# Fitting a minibinder to a Sphingomonas DUF3175 protein

The binder covers a largely helical surface of a DUF3175 domain-containing protein from Sphingomonas, where hydrophobic side chains lie among polar and positively charged ones. Every structure and outcome here comes from a computer model, with nothing measured in a lab.

Target sequence: MAAAHKWSLDVTEHSDALDLEKDVFTRDDPRAIALSLKRSAEHSHRRKGTPFQSAMSMLTFYINRAGEDLPAKQKKVLEKAKEELRAAFGR

Starting binder, 94 residues: SDLKKVKKIYKKAKEEGEDEDVIKVLYAILPLLPKLPESIQKKILSASTSFLSSEEKNEDTFDDFYVSVSASLLIFDELYNKDPKSDFQDLVSQ

This is the structural model for those sequences.
Amino acid sequence: MAAAHKWSLDVTEHSDALDLEKDVFTRDDPRAIALSLKRSAEHSHRRKGTPFQSAMSMLTFYINRAGEDLPAKQKKVLEKAKEELRAAFGR
Amino acid sequence: SDLKKVKKIYKKAKEEGEDEDVIKVLYAILPLLPKLPESIQKKILSASTSFLSSEEKNEDTFDDFYVSVSASLLIFDELYNKDPKSDFQDLVSQ
């Protein structure tokens, strides 16, 4: 039914992307990164999941996409940003 | 082959009475899998099997499952739809 279509998570056509603040993933403060993602998720009119789900999805997507090209130091910052994002959402 | 594995996982999840939200996510990805590159199919399968075999099933582990699937689909979206979200390219280059 219509609910089944909405629940289908047709991400190919309705990706869970956010409009991000400038330079968010190159910042050196994990908490600043997390709060930036939280703001973007909470103010999004295009978001598909909960604000936490969408913010974490963007962060995880970036880490995965960058792969080995991501400097080890920045990867550690981004992984800590996941922890800060959970804290910011009370998770 | 990976589609058959996801169908098996979906049927087992229904038989075991998994949460409605879990079933909905699995059901939603079934028609998408044939359209995805094999590497993305494998990531989604891995996330699904990891969650369903977990002894801890709660909001946090469901969110991890959701995020794994969603992040994989965002990669697909970037590769095939040339989404304006290519802002990621600008962010990476800095």
């Amino acid at each position: 039914m219509a609910a089944a279509h909405k629940w289908s998570l047709d991400v190919t056509e309705h990706s869970d992307a956010l409009d991000l603040e400038k330079d968010v993933f190159t910042r050196d403060d994990p908490r600043a990164i997390a709060l930036s993602l939280k703001r973007s998720a909470e103010h999004s009119h295009r978001r598909k999941g909960t604000p936490f789900q969408s913010a974490m999805s963007m962060l995880t997507f970036y880490i995965n996409r960058a792969g080995e090209d991501l400097p080890a130091k920045q990867k550690k910052v981004l992984e800590k940003a996941k922890e800060e994002l959970r804290a910011a959402f009370g998770r | 082959s990976d589609l058959k594995k996801v169908k098996k996982i979906y049927k087992k999840a229904k038989e075991e009475g998994e949460d409605e939200d879990v079933i909905k996510v699995l059901y939603a990805i079934l028609p998408l899998l044939p359209k995805l590159p094999e590497s993305i199919q494998k990531k989604i399968l891995s996330a699904s099997t990891s969650f369903l075999s977990s002894e801890e099933k709660n909001e946090d582990t469901f969110d991890d499952f959701y995020v794994s699937v969603s992040a994989s689909l965002l990669i697909f979206d970037e590769l095939y739809n040339k989404d304006p979200k290519s802002d990621f390219q600008d962010l990476v280059s800095q």

The binder's helix 4 runs across the target's F52, Q53, M56, S57, T60 and F61, and its acidic side chains pair with target arginines R65, R86 and R91. Mutations are always in the binder. Each mutant is built on and compared with the working design, the best so far.

## 1. What does L74E+V92W do?

Prediction: The modelled interaction gets weaker. In helix 4, L74 rests against target S57 and F61, whereas glutamate keeps only F61. In helix 5, tryptophan loses V92's contact with target Y62, and the binder moves. A charge beside an aromatic face is a plausible cost, though either mutation could be responsible.

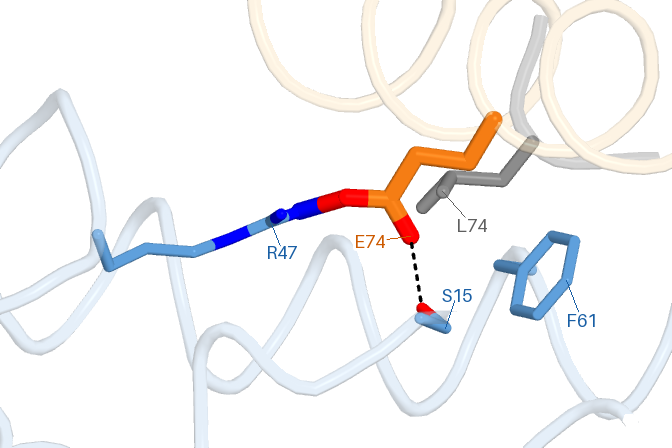
L74E near target S15, R47 and F61, with the old side chain gray, the new one orange and target residues blue. Only one of the repeated predictions is pictured each time, with dashes for its possible hydrogen bonds; the text counts only contacts that most of the models share.

## 2. How does D63E+N81P fare?

Prediction: This pair weakens the modelled interaction. D63, in helix 4, touches target F52, hydrogen-bonds to Q53 and forms a salt bridge with R91. The longer glutamate loses the hydrogen bond, suggesting that reach matters as well as charge. The loop proline also gives up a faint contact with target T12, and the binder sits differently.

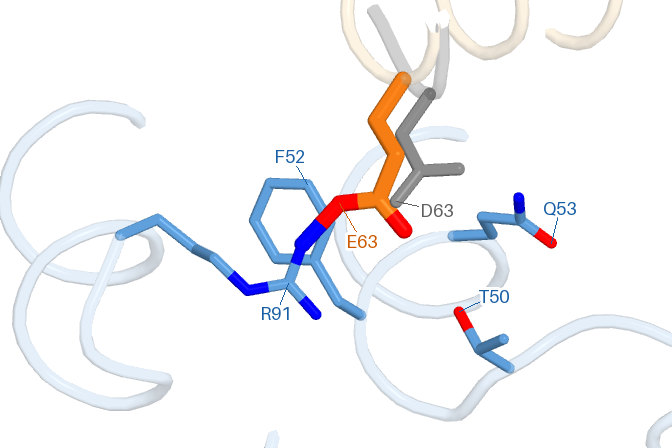
D63E with target T50, F52, Q53 and R91.

## 3. What comes of A28V+D63Y?

Prediction: The modelled interaction becomes much weaker. The mutant cannot be placed reliably, so its contacts are unknown. Tyrosine removes the charge that pairs with target R91 and adds a bulky ring. Valine may also crowd the spot where A28, in helix 2, meets target S8.

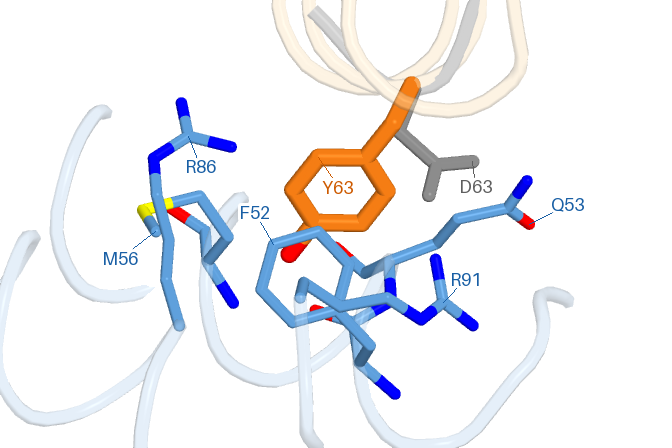
D63Y overlaid on the earlier complex, near target F52, Q53, M56, R86 and R91.

## 4. What is the effect of S68Q+L74M?

Prediction: The modelled interaction gets stronger, and both mutations enter the working design. M74 keeps leucine's contacts with target S57 and F61 and adds M58, perhaps because a flexible, uncharged chain fits this patch well. Q68, also in helix 4, grazes target T60, where serine made no lasting contact. As the binder resettles, its D60 pairs with target R91, while its A28, D77 and F88 lose packing contacts. Neither mutation can be credited alone.

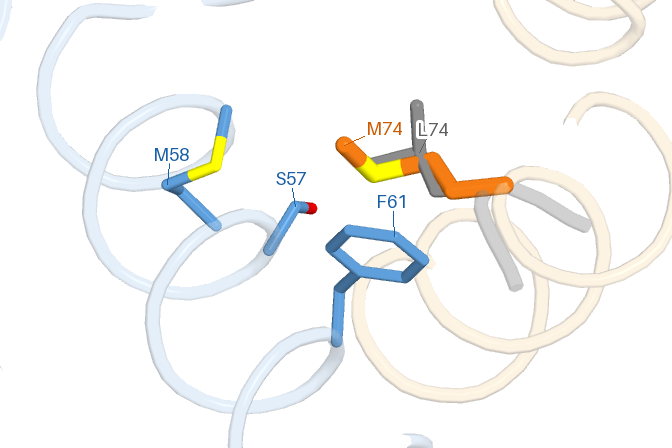
L74M with target S57, M58 and F61.

## 5. What happens with Y66Q+V67H+E78Y?

Prediction: A much weaker modelled interaction results, with no dependable placement. These helix 4 mutations replace Y66's ring against target Q53, V67's compact fit against target M56 and T60, and E78's salt bridge to target R65. Any of these losses could matter.

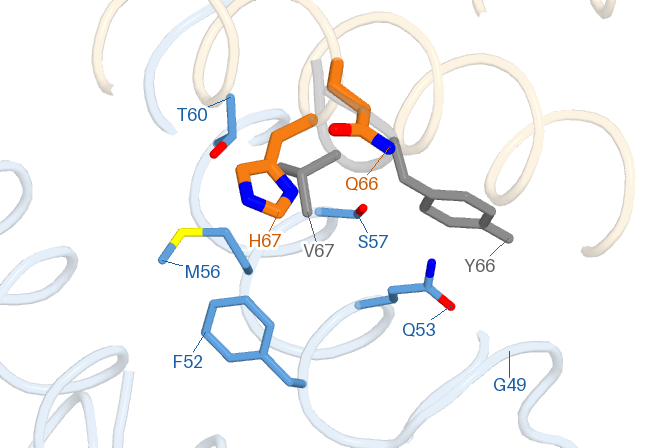
V67H and Y66Q near target G49, F52, Q53, M56, S57 and T60.

## 6. How does K43R+Q68M+Q89K compare?

Prediction: It makes the modelled interaction weaker. Arginine at 43, in helix 3, meets target N64 more fully than lysine does, but M68 loses the light touch on target T60. In helix 5, Q89 lies against target K48 and its replacement does not, possibly because the lysines repel. The binder also changes position.

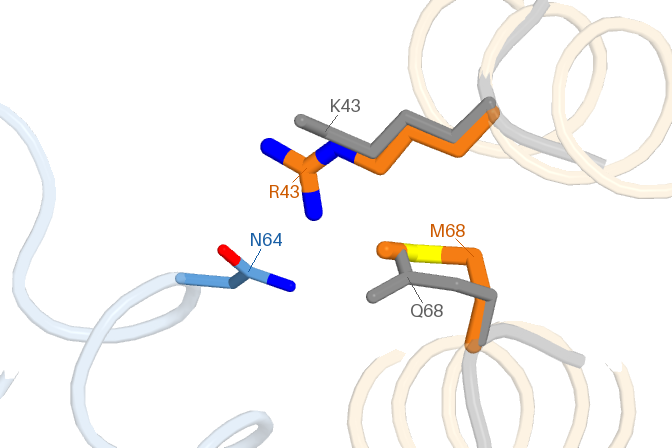
K43R and Q68M with target N64.

## 7. What does K43Y+I75L change?

Prediction: The modelled interaction weakens. Tyrosine loses K43's faint contact with target N64. In helix 4, leucine keeps I75's contact with target F61 and adds R65, while the repositioned binder picks up target V11 and S15. These added contacts leave the decline unexplained.

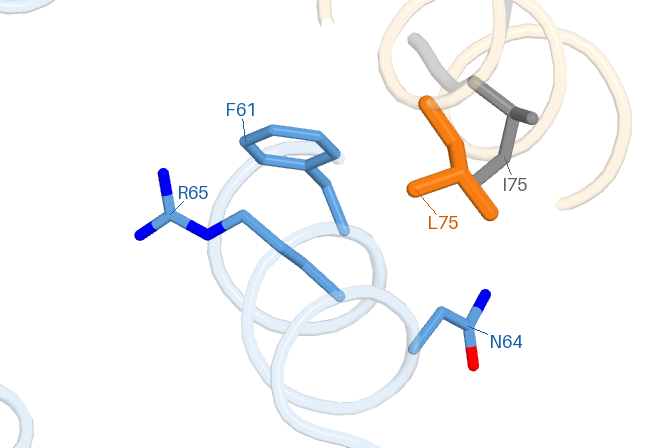
I75L with target F61, N64 and R65.

## 8. What follows from V6I+D77R+K85L?

Prediction: The modelled interaction grows stronger, so all three mutations join the working design. In helix 4, D77 only brushes target H14, while arginine hydrogen-bonds to target S15. Its long side chain may suit this loop, which also carries the acidic D16. Leucine drops K85's faint contacts with target S54 and S57 and removes a positive charge from helix 5. Position 6, in helix 1, stays off the interface. The binder moves too, and the credit cannot be divided.

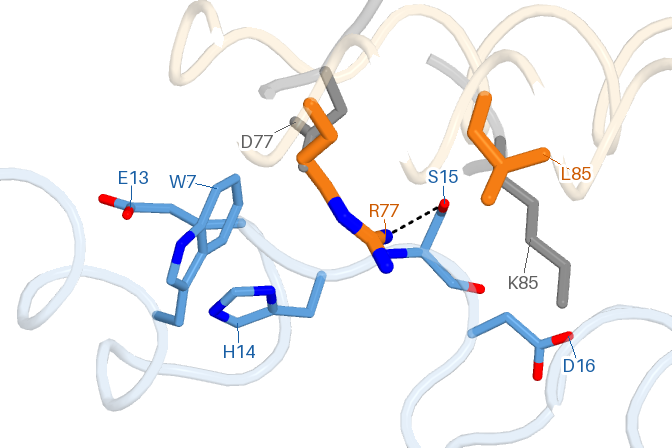
D77R and K85L near target W7, E13, H14, S15 and D16.

## 9. What does N81M+D83Q do?

Prediction: These loop mutations leave the modelled interaction weaker. Methionine makes a new contact with target S8, while glutamine loses D83's light touch on target H14. The binder slides into contacts with target W7, D16 and N64, but its S86 and D90 release target K48. That exchange may be unfavorable.

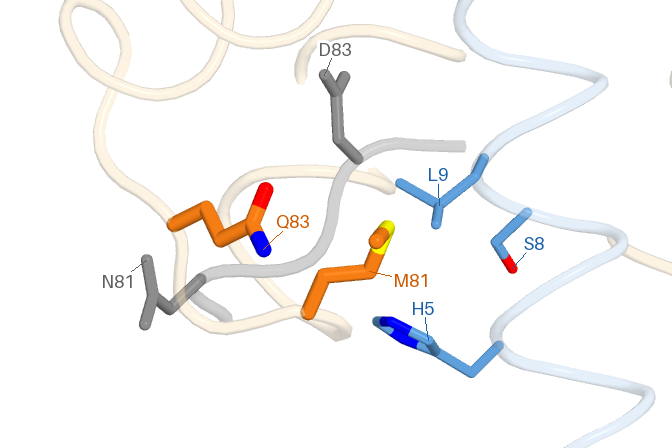
N81M and D83Q near target H5, S8 and L9.

## 10. How does Y27M+L73A fare?

Prediction: The modelled interaction stays about the same, and the working design is unchanged. Position 27, in helix 2, has no lasting target contact with either residue. In helix 4, alanine skims target V11 and T12, which L73 no longer engages. The binder moves, losing target K48 but gaining contacts with target N64 and V11, so the K48 contacts appear replaceable.

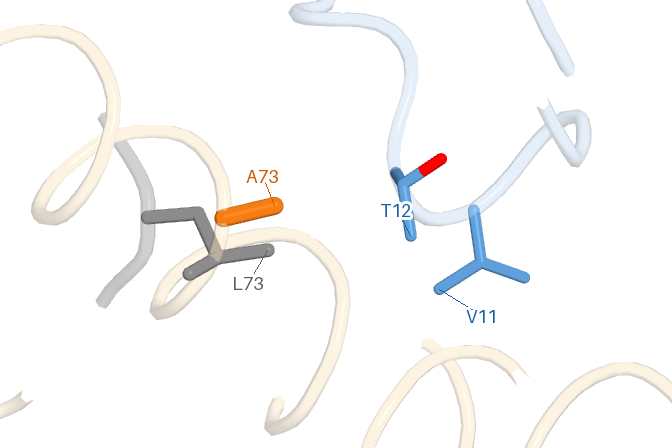
L73A with target V11 and T12.

## 11. What comes of E18L+S50K+K57P?

Prediction: Here the modelled interaction gets weaker. Binder positions 18 and 57, in loops, and 50, in helix 3, make no persistent target contact before or after. Binder I75 even gains target N64, so contacts do not explain the result. An effect on the binder's own fold is possible.

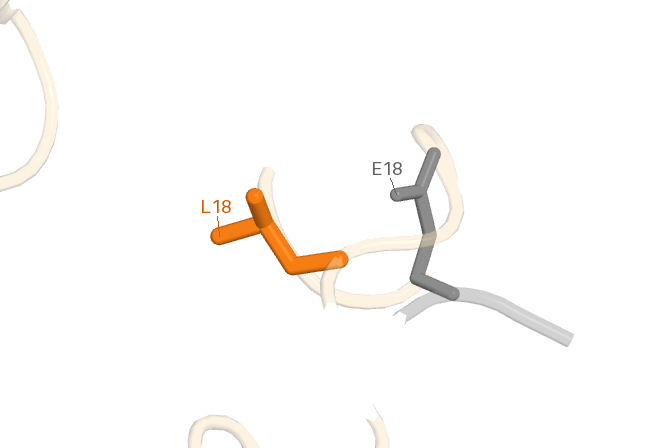
E18L, with no target residue close enough to be drawn.

## 12. What happens with V67W+S70A+I75D?

Prediction: The modelled interaction gets far weaker, and the binder's position becomes uncertain. All three mutations lie on the contact face of helix 4. Tryptophan may be too large for V67's place against target M56 and T60. Alanine cannot make S70's hydrogen bond to target S57, and aspartate puts a charge where I75 meets target F61.

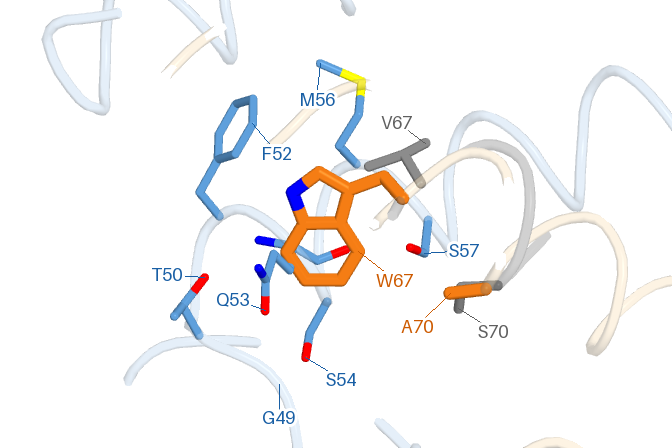
V67W and S70A overlaid on the earlier complex, near target F52, Q53, M56 and S57.

## 13. What is the effect of E59Q+Y66Q?

Prediction: This pair greatly weakens the modelled interaction. In helix 4, neutral Q59 loses E59's packing and salt bridge with target R91, and Q66 only grazes target Q53, where tyrosine sits snugly. Binder D60 also lets go of R91, and binder S70 loses its hydrogen bond to target S57. The charge and the ring may both help seat the helix.

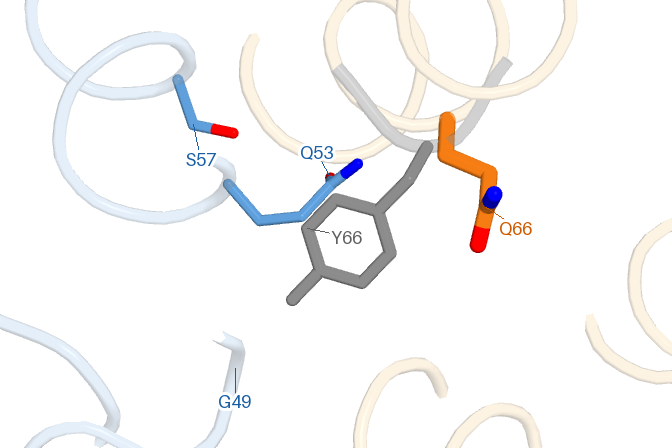
Y66Q near target G49, Q53 and S57.

## 14. How does Q68K+R77Y compare?

Prediction: Its modelled interaction is much weaker. Lysine loses Q68's light contact with target T60, and tyrosine loses R77's hydrogen bond to target S15. Neither makes a lasting replacement. The hydrogen bond looks the larger loss, although a new positive charge near this arginine-rich surface could contribute.

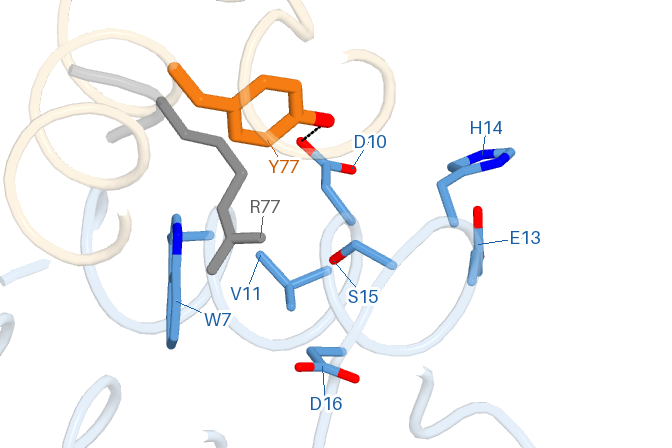
R77Y near target W7, E13, H14, S15 and D16.

## 15. What does D63N+V67T+E78D change?

Prediction: The modelled interaction weakens sharply. Asparagine keeps D63's contacts with target F52 and Q53 but cannot form the salt bridge to R91, which binder D60 also loses as the binder moves. The more polar T67 keeps target M56 but trades T60 for S57. The shorter D78 still pairs with target R65, yet rests against F61 instead of W7 and R65. Together, even these conservative swaps seem to spoil the fit of helix 4.

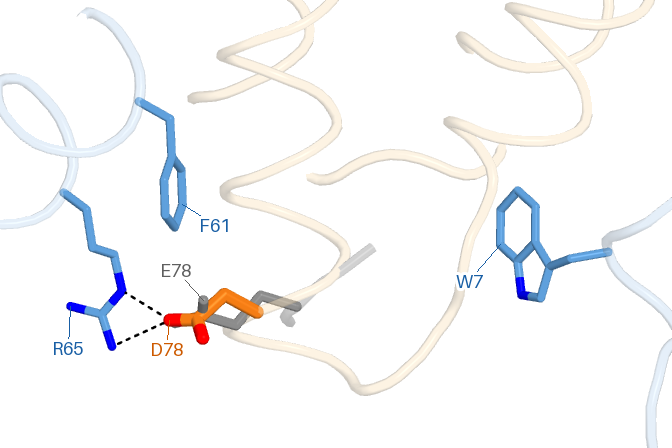
E78D with target W7, F61 and R65.

## 16. What follows from S70Y+Q89E?

Prediction: The modelled interaction turns far weaker, with no trustworthy arrangement of the complex. Tyrosine probably crowds the space where the small S70 hydrogen-bonds to target S57. Glutamate at 89 could in principle attract target K48, which Q89 touches, but its separate effect is unknown.

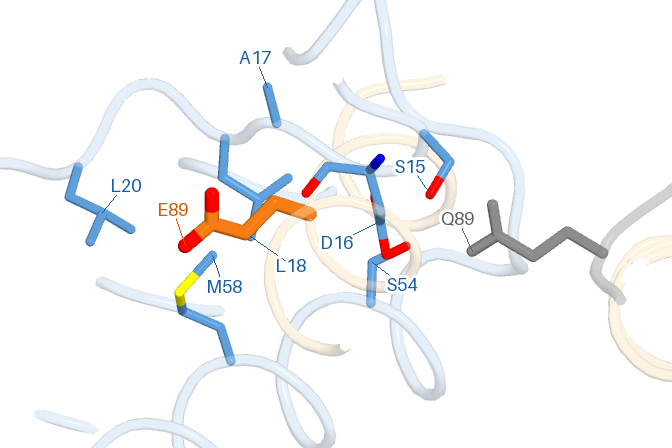
Q89E overlaid on the earlier complex, near target S15, D16, L18, S54 and M58.

## What does this target want from a binder?

The best design is mutant 8, carrying V6I+S68Q+L74M+D77R+K85L. Its modelled interaction is much stronger than the starting binder's, and its interface is predicted with confidence.

Final binder: SDLKKIKKIYKKAKEEGEDEDVIKVLYAILPLLPKLPESIQKKILSASTSFLSSEEKNEDTFDDFYVQVSASLMIFRELYNKDPLSDFQDLVSQ

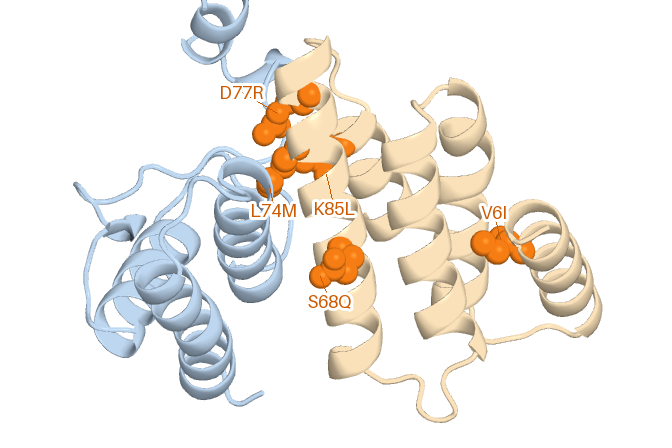
The final complex, with the target pale blue, the binder pale orange and side chains that differ from the start as orange spheres.

The predictions favor an interface carried by helix 4, though every mutant combines mutations, so preferences at single positions are inferences. One end should be acidic: binder E59, D60 and D63 pair with target R91, and binder D64 with target R86. Aspartate at 63 offers both the charge and the reach to hydrogen-bond with target Q53.

In the middle, the predictions favor an aromatic Y66 against target Q53, a compact V67 against target M56 and T60, and a small, polar S70 at target S57. Hydrophobic A71, M74 and I75 cover target F61, and neutral Q68 is preferred nearby. At the far end, R77 hydrogen-bonds to target S15, while E78 reaches target W7 and R65. Helix 5's S86, Q89 and D90 engage target K48 but seem less essential.

The predictions argue against neutralizing the acids around target R91, putting bulky rings at binder positions 63, 67 or 70, and placing charges at 74 or 75 against target F61. Extra contacts at the edges do not by themselves bring a stronger modelled interaction.